# Substitutions in a minibinder against an actinomycete helix-turn-helix regulator

The target is a helix-turn-helix transcriptional regulator from Actinomycetes. Its binding site spans helical surfaces and adjoining loops, and the binder is a 74-residue design that faces it with two helices.

Target sequence: MERVRVVVQAADHLSMTGLITYLGSRPDVELLEGTVHAKPDVVVMAVNRLSTEVVSRLRRAAAHVGAPVVLIVDEVGESEVLTAVECRIVAILPRATVSDQLVLRSVLSAASGGGVMPPNMVAELLRHVQRLQQQVLDPEGGRDRLSAREADVLRLMADGLDTAEIAGRLSYSERTIKNVFYGITARLNLRNRPHAVAYALRKGMI

Starting binder: SMTVEEMEEAANRKMRIIGKLLRALKEIQRYRARVRHSSKGIRERVRARLLEITSELIITIRQLLELLRMLEAA

The predicted pose of the binder on its target:
């Protein structure tokens, strides 16, 4: 019979009223008022955007409280995705498409350690992590240069080997080889693996 | 043959793993900055840990994307 304890913070009156009315009607949710010092299980925050002031407030709260955040937002930029996760934002719900049921599901999921994020933002997170990994693999930072490992992978594909054969030849996992290809195509803004091979050949990189 | 419920549970698990890995990534990057003048051995172990974390993140995020696209189609 343990209810999820939720604090709602909203920038506008209509969002606040709607969220309180809906979440307050649910038997599995307990809304906390601002005068109560009990720690929430989840914070629901509705804002227009993830502004510097909102981020600062969330960072201070994360240091003291640490509750996961479900963010309802009009707009969020690609550059803000890592900041969102740093602030314990585990769900990002676009206001234009959000429903009461999606909010409740996101709150319950966040309380159990999960999250809900739009696929396009998950894809941006992936690209960001791939770029970071590529910088670690090749600290020279050459966008139009291949590491020795990357060149070896592309050469073997140009020779007609598939991912499993390349992995076996280089003593890596297939997942590592797939990540190498994905990193190359993302970094060089190429469409697919054959395009990466063709590009590297044309540029004399392999 | 995964049900919608099984896919949702799997997506939730992936999201939890991603969150933990992102926190570990931030911590190891902070540590790398602090030890940038330390021995080569320490710097190489930090680099290896970064590669482990980012590789696991990439795999797990791709799995989450696949699950989310399957759920959208269902």
């Amino acid at each position: 019979m343990e209810r999820v304890r939720v604090v709602v913070q909203a920038a506008d009156h209509l969002s606040m009223t709607g969220l309180i009315t809906y979440l307050g009607s649910r038997p599995d949710v307990e809304l906390l008022e601002g005068t109560v010092h009990a720690k929430p299980d989840v914070v629901v925050m509705a804002v227009n955007r993830l502004s510097t002031e909102v981020v600062s407030r969330l960072r201070r709260a994360a240091a003291h409280v640490g509750a996961p955040v479900v963010l309802i937002v009009d707009e969020v930029g690609e550059s803000e995705v890592l900041t969102a996760v740093e602030c314990r934002i585990v769900a990002i719900l676009p206001r234009a498409t959000v429903s009461d049921q999606l909010v409740l599901r996101s709150v319950l999921s966040a309380a159990s350690g999960g999250g809900v994020m739009p696929p396009n933002m998950v894809a941006e997170l992936l690209r960001h992590v791939q770029r970071l990994q590529q910088q670690v693999l090749d600290p020279e930072g050459g966008r139009d240069r291949l590491s020795a490992r990357e060149a070896d992978v592309l050469r073997l594909m140009a020779d007609g080997l598939d991912t499993a054969e390349i992995a076996g030849r280089l003593s890596y996992s297939e997942r590592t080889i797939k990540n190498v290809f994905y990193g190359i195509t993302a970094r060089l803004n190429l469409r697919n693996r054959p395009h990466a091979v063709a590009y590297a050949l044309r540029k004399g990189m392999i | 043959s995964m049900t919608v419920e099984e896919m949702e549970e799997a997506a939730n698990r992936k999201m939890r793993i991603i969150g933990k890995l992102l926190r570990a990534l931030k911590e190891i990057q902070r540590y790398r900055a602090r030890v940038r003048h330390s021995s080569k051995g320490i710097r190489e172990r930090v680099r290896a840990r970064l590669l482990e974390i980012t590789s696991e993140l990439i795999i797990t995020i791709r799995q989450l994307l696949e699950l989310l696209r399957m759920l959208e189609a269902a």

All structures and outcomes reflect a prediction model's view of the interface, not laboratory measurements. Each step is compared with the parent sequence, the best design up to that point.

## K26F and I59E

Binder Lys26, in helix 1, forms a salt bridge with target Glu86, while Ile59 in helix 2 makes no stable contact. Together, the substitutions are predicted to be neutral for binding. Phe26 rests against Glu86 and Glu59 stays clear of the target, so packing may compensate for the lost charge pair.

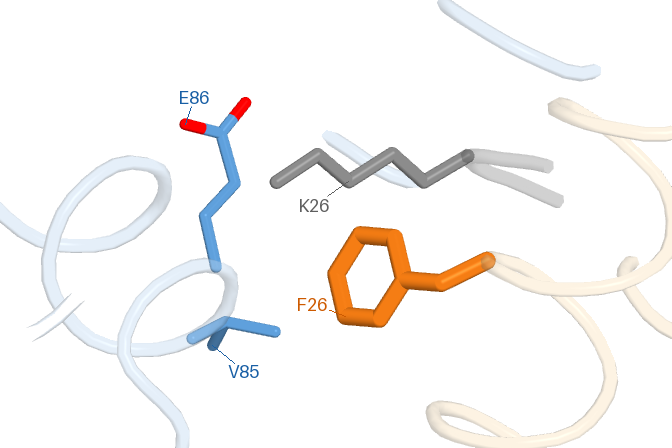
K26F near Val85 and Glu86, with the old side chain gray, the new one orange and target residues blue. Only one of the repeated predictions is pictured each time, with dashes for its possible hydrogen bonds; some don't hold up in repeat predictions, and the text doesn't count them.

## K26F

This step replaces only Lys26, the partner of target Glu86. Predicted binding is better, and K26F is carried forward. The ring reaches target Val85 as well as Glu86, suggesting that nonpolar burial is worth more here than the salt bridge. I59E may have masked this gain earlier.

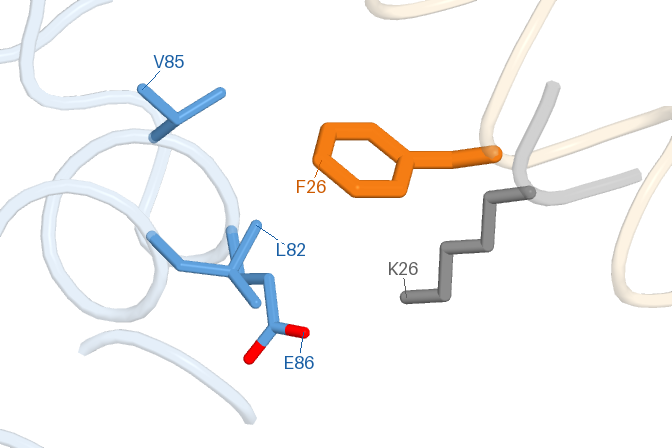
K26F with target Leu82, Val85 and Glu86.

## R16N and L65F

Binder Arg16 (helix 1) lies along target Gly113 and Gly114, and Leu65 (helix 2) meets Val122 and Ala123. The pair appears detrimental to predicted binding. Asn16 only grazes Gly113, Phe65 trades Ala123 for Pro119, and binder Met15 leaves Gly115. Looser coverage of the glycine loop or a poorly fitting ring could be responsible.

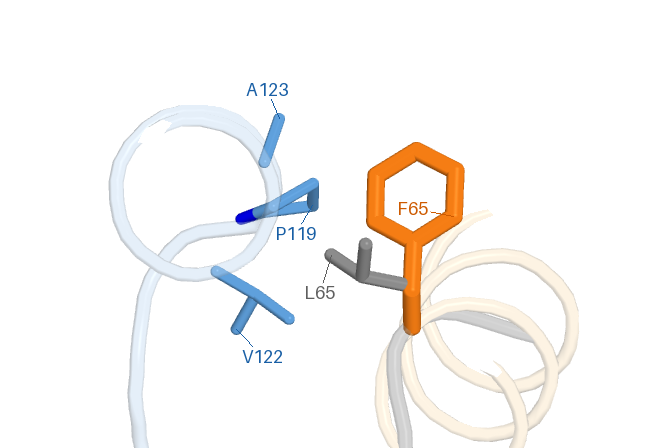
L65F with target Pro119, Val122 and Ala123, the old binder overlaid on the new pose.

## I58T and L65A

Binder Ile58, midway along helix 2, contacts target Leu126, Val129, Gln130 and Gln133, while Leu65 covers Val122 and Ala123. Against the parent sequence, the substitutions confer greatly diminished predicted binding. Thr58 retains only Leu126, Ala65 scarcely reaches Val122, and binder Thr54 and Leu68 also lose packing. The smaller side chains probably leave the hydrophobic surface underfilled.

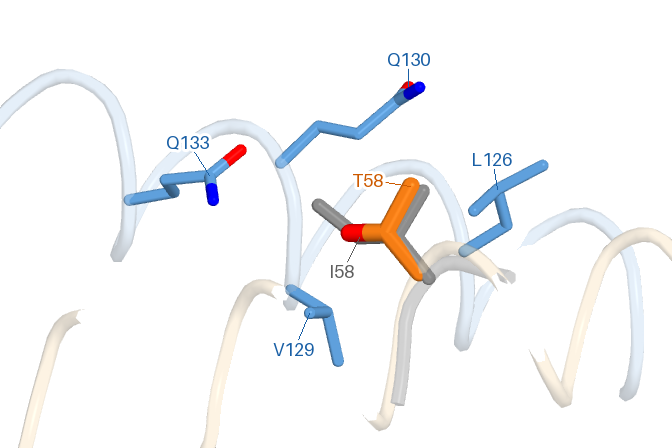
I58T with target Leu126, Val129, Gln130 and Gln133.

## N12D and R36A

Binder Asn12 (helix 1) hydrogen-bonds to target Ser109, and Arg36 sits in the connecting loop without a stable contact. The pair is a predicted improvement, and both substitutions are kept. Asp12 only brushes Ser109 and Ala36 remains off the interface, so the contacts do not explain the gain.

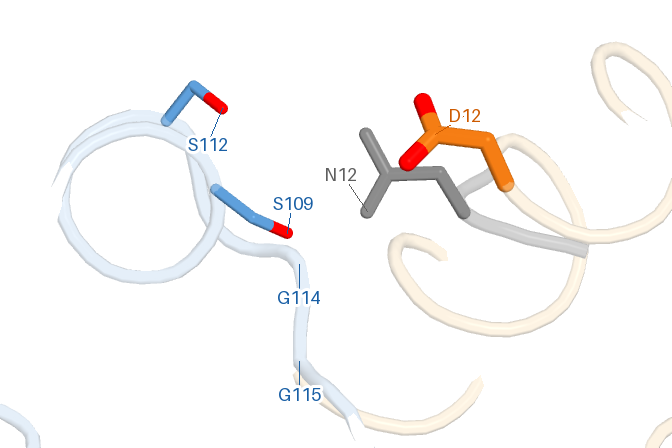
N12D with target Ser109, Ser112, Gly114 and Gly115.

## M15Q and L25V

In helix 1, binder Met15 rests on target Gly114 and Gly115, and Leu25 on Leu132. With these substitutions, modelled binding is worse. The pose shifts: Gln15 hydrogen-bonds to Ser109 and the Gly115 backbone, Val25 moves to Val85 and Leu125, and binder Leu22 leaves those residues for Val90 and Met117. The new polar bonds apparently fail to repay the rearranged packing.

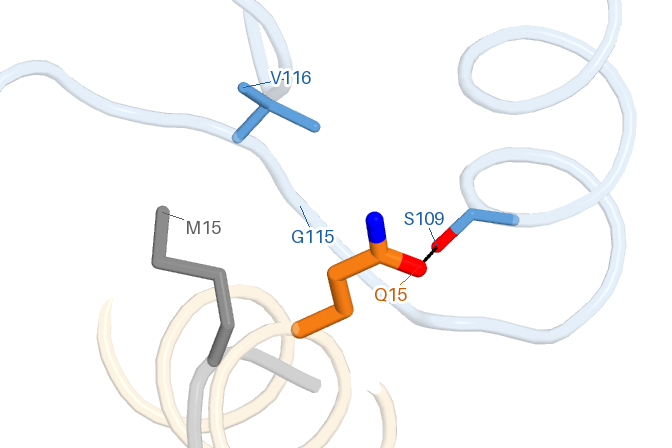
M15Q with target Ser109, Gly115 and Val116, the old binder overlaid on the new pose.

## R47K and L64A

In helix 2, binder Arg47 lies against target Val136 and hydrogen-bonds to its backbone and that of Leu137, while Leu64 touches Val122. The pair appears inconsequential for predicted binding and is not kept. Lys47 retains the packing without the hydrogen bonds, and Ala64 loses contact, suggesting that the lost interactions are peripheral.

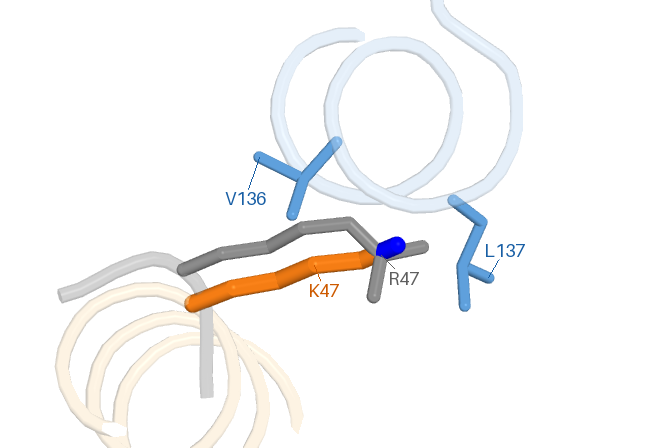
R47K with target Val136 and Leu137.

## F26Y and R32L

Binder Phe26 covers target Val85 and Glu86, and Arg32, late in helix 1, grazes Val136. The substitutions confer diminished predicted binding. Tyr26 keeps only Glu86, Leu32 makes no stable contact, and binder Leu51 moves from Val136 to Gln133. The hydroxyl may pull the ring off the nonpolar patch, although R32L could contribute.

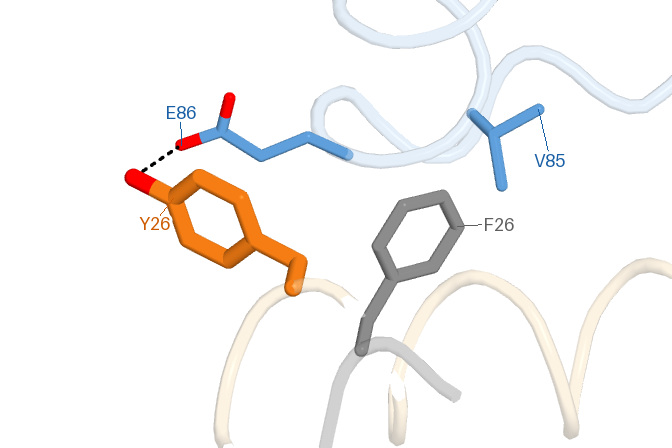
F26Y with target Val85 and Glu86.

## R23Q

Binder Arg23, in helix 1, sits close to the like-charged target Arg88. R23Q is predicted to be neutral, and the parent sequence stands. Gln23 replaces the repulsion with a hydrogen bond to Arg88, but solvent screening may make both interactions minor.

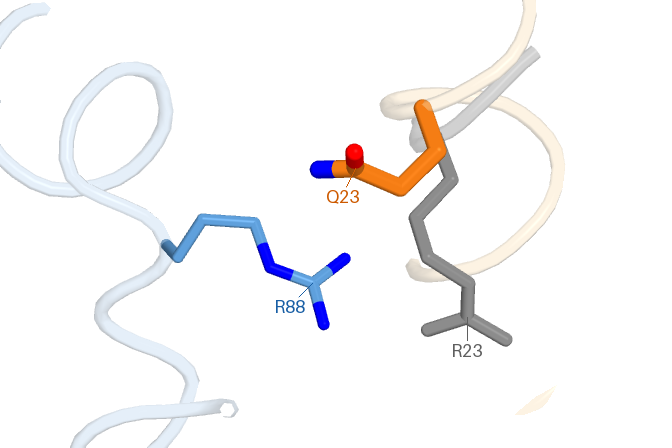
R23Q with target Arg88.

## L57R and I61Y

In helix 2, binder Leu57 contacts target Val129, and Ile61 contacts Leu125 and Leu126. Under these substitutions, predicted binding is far worse. The binder adopts a different pose in which neither new residue holds a contact. A charge and a bulky polar ring together probably cannot fit this hydrophobic core.

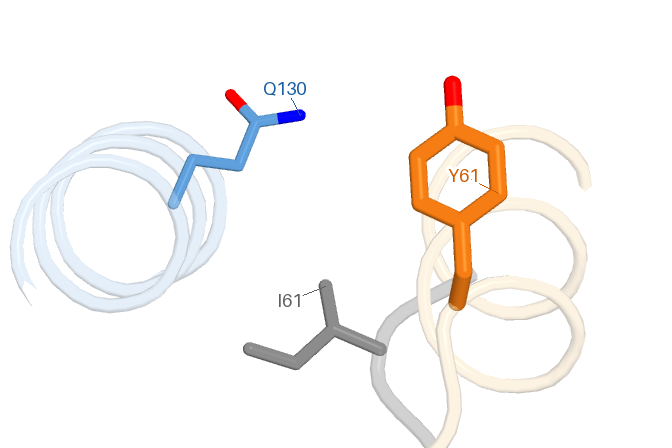
I61Y with target Gln130, the old binder overlaid on the new pose.

## E9A and L22F

In helix 1, binder Glu9 has no stable target contact, and Leu22 sits against target Val85 and Leu125. The pair appears beneficial to modelled binding, and both enter the parent sequence. Phe22 adds Val129, and binder Phe26 now reaches Leu82. Fuller hydrophobic packing is a plausible reason, though Ala9, still off the interface, could help by favoring the helix.

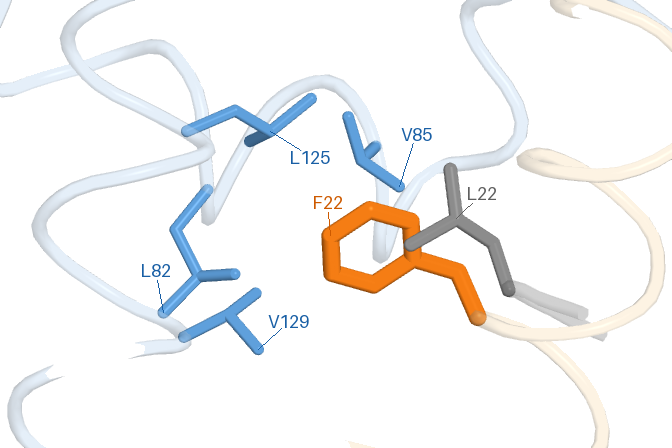
L22F with target Leu82, Val85, Leu125 and Val129.

## F26Y and I58R

Binder Phe26 now spans target Leu82, Val85 and Glu86, and Ile58 contacts Leu126, Val129, Gln130 and Gln133. The substitutions confer much weaker predicted binding. Tyr26 again keeps only Glu86, and binder Arg47 loses its packing with Val136. Arg58 hydrogen-bonds to Gln133 and retains the other neighbors, but a charge is probably costly on so nonpolar a surface.

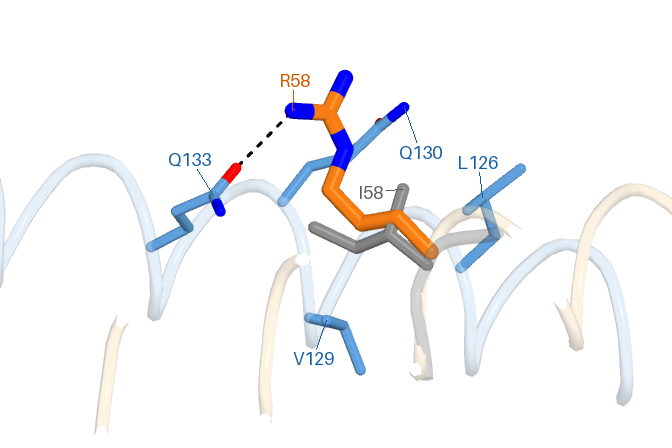
I58R with target Leu126, Val129, Gln130 and Gln133.

## T54S and L64E

In helix 2, binder Thr54 fits against target Val129, Leu132 and Gln133, hydrogen-bonding to the last, while Leu64 touches Val122. The pair is a large predicted loss. Ser54 only skims Gln133, Glu64 has no stable contact, and the pose shifts, rearranging helix 1 along the glycine loop. Since alanine was tolerated at 64 alongside R47K, the likelier causes are the missing threonine methyl or the new charge.

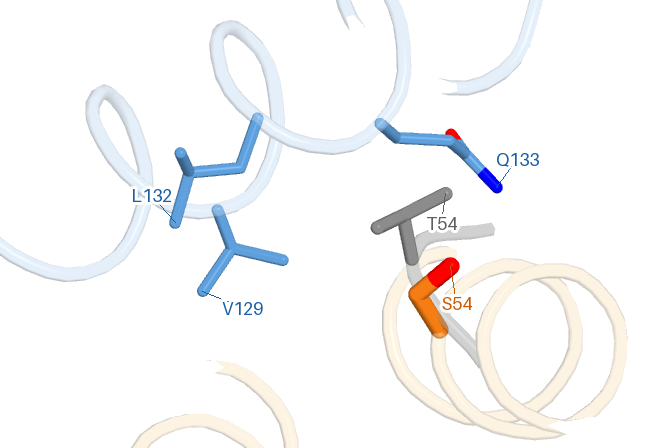
T54S with target Val129, Leu132 and Gln133.

## D12R and Q29W

In the current parent sequence, binder Asp12 hydrogen-bonds to target Ser109, and Gln29, also in helix 1, grazes Leu132. With both replaced, computed binding is far worse. Arg12 loses contact, while Trp29 lands on Leu132 and Val136 and binder Leu25 and Thr54 lose Leu132. The indole may displace better packing, and the charge reversal may add to the cost.

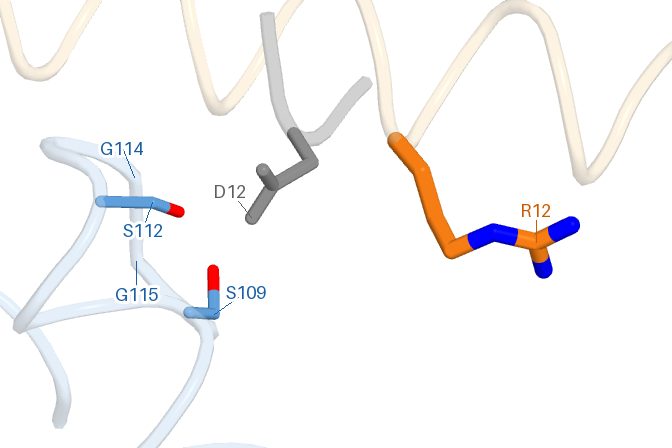
D12R with target Ser109, Ser112, Gly114 and Gly115.

## R47K

Binder Arg47 rests on target Val136 and hydrogen-bonds to its backbone. Alone, R47K appears inconsequential for predicted binding and is not adopted. Lys47 keeps only the packing, again suggesting that the hydrogen bond is dispensable.

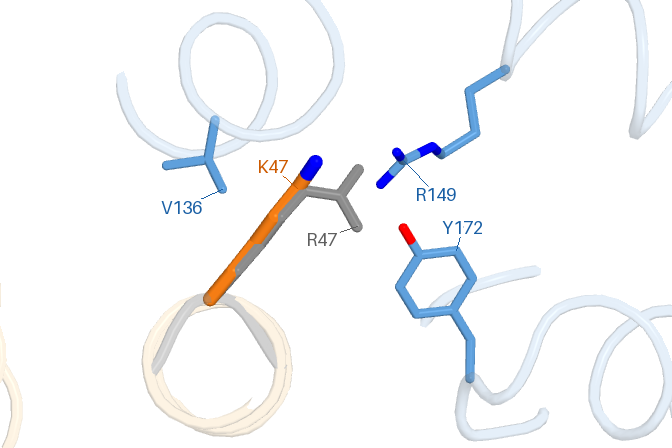
R47K with target Val136, Arg149 and Tyr172, the old binder overlaid on the new pose.

## G19N and L68Q

Binder Gly19 (helix 1) makes no stable contact, and Leu68 (helix 2) lies against target Pro119 and Val122. The substitutions confer improved predicted binding, and both are kept. Asn19 contacts Val90 and hydrogen-bonds to the Gly113 and Gly114 backbone, while Gln68 keeps Pro119 and bonds to the Met117 backbone. Binder Met15 gains Met117 as Arg16 loses Gly114. The amides probably satisfy exposed loop backbone, though neither is tested alone.

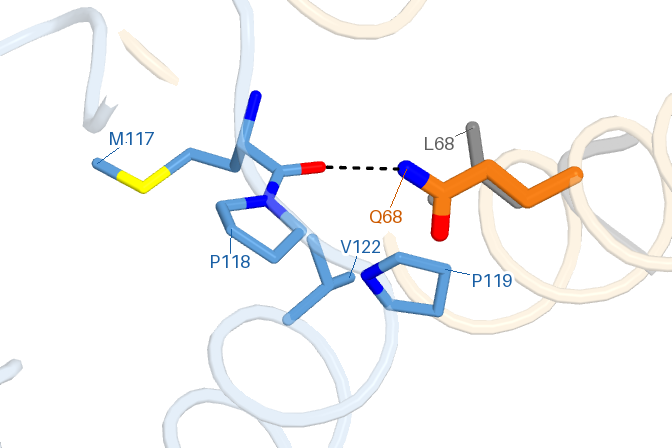
L68Q with target Met117, Pro118, Pro119 and Val122.

## What the predictions favor

The best design carries E9A, N12D, G19N, L22F, K26F, R36A and L68Q. It is predicted to bind far better than the start, with a confidently modelled interface.

Final binder: SMTVEEMEAAADRKMRIINKLFRALFEIQRYRARVAHSSKGIRERVRARLLEITSELIITIRQLLELQRMLEAA

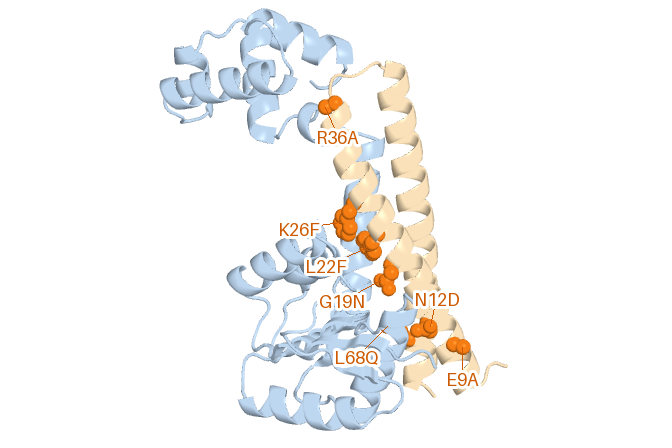
The final complex, with the target pale blue, the binder pale orange and side chains that differ from the start as orange spheres.

The predictions favor a hydrophobic core with polar edges. On binder helix 1, phenylalanines at 22 and 26 cover target Leu82, Val85, Leu125 and Val129, with Leu25 against Leu132. On helix 2, Thr54 and the aliphatic residues at 57, 58, 61 and 65 follow the target helix from Pro119 to Gln133. Around target Ser109 to Met117, the favored set is Met15 and Arg16 with the hydrogen-bonding Asp12, Asn19 and Gln68. Binder positions 23 and 47 accept glutamine and lysine, and 64 appears to tolerate alanine.

The changes to avoid, all inferred from paired substitutions, are smaller side chains at 25, 54, 58 or 65, charges at 57, 58 or 64, and arginine at 12. The predictions also disfavor designs with tyrosine at 26 or 61, tryptophan at 29 or phenylalanine at 65.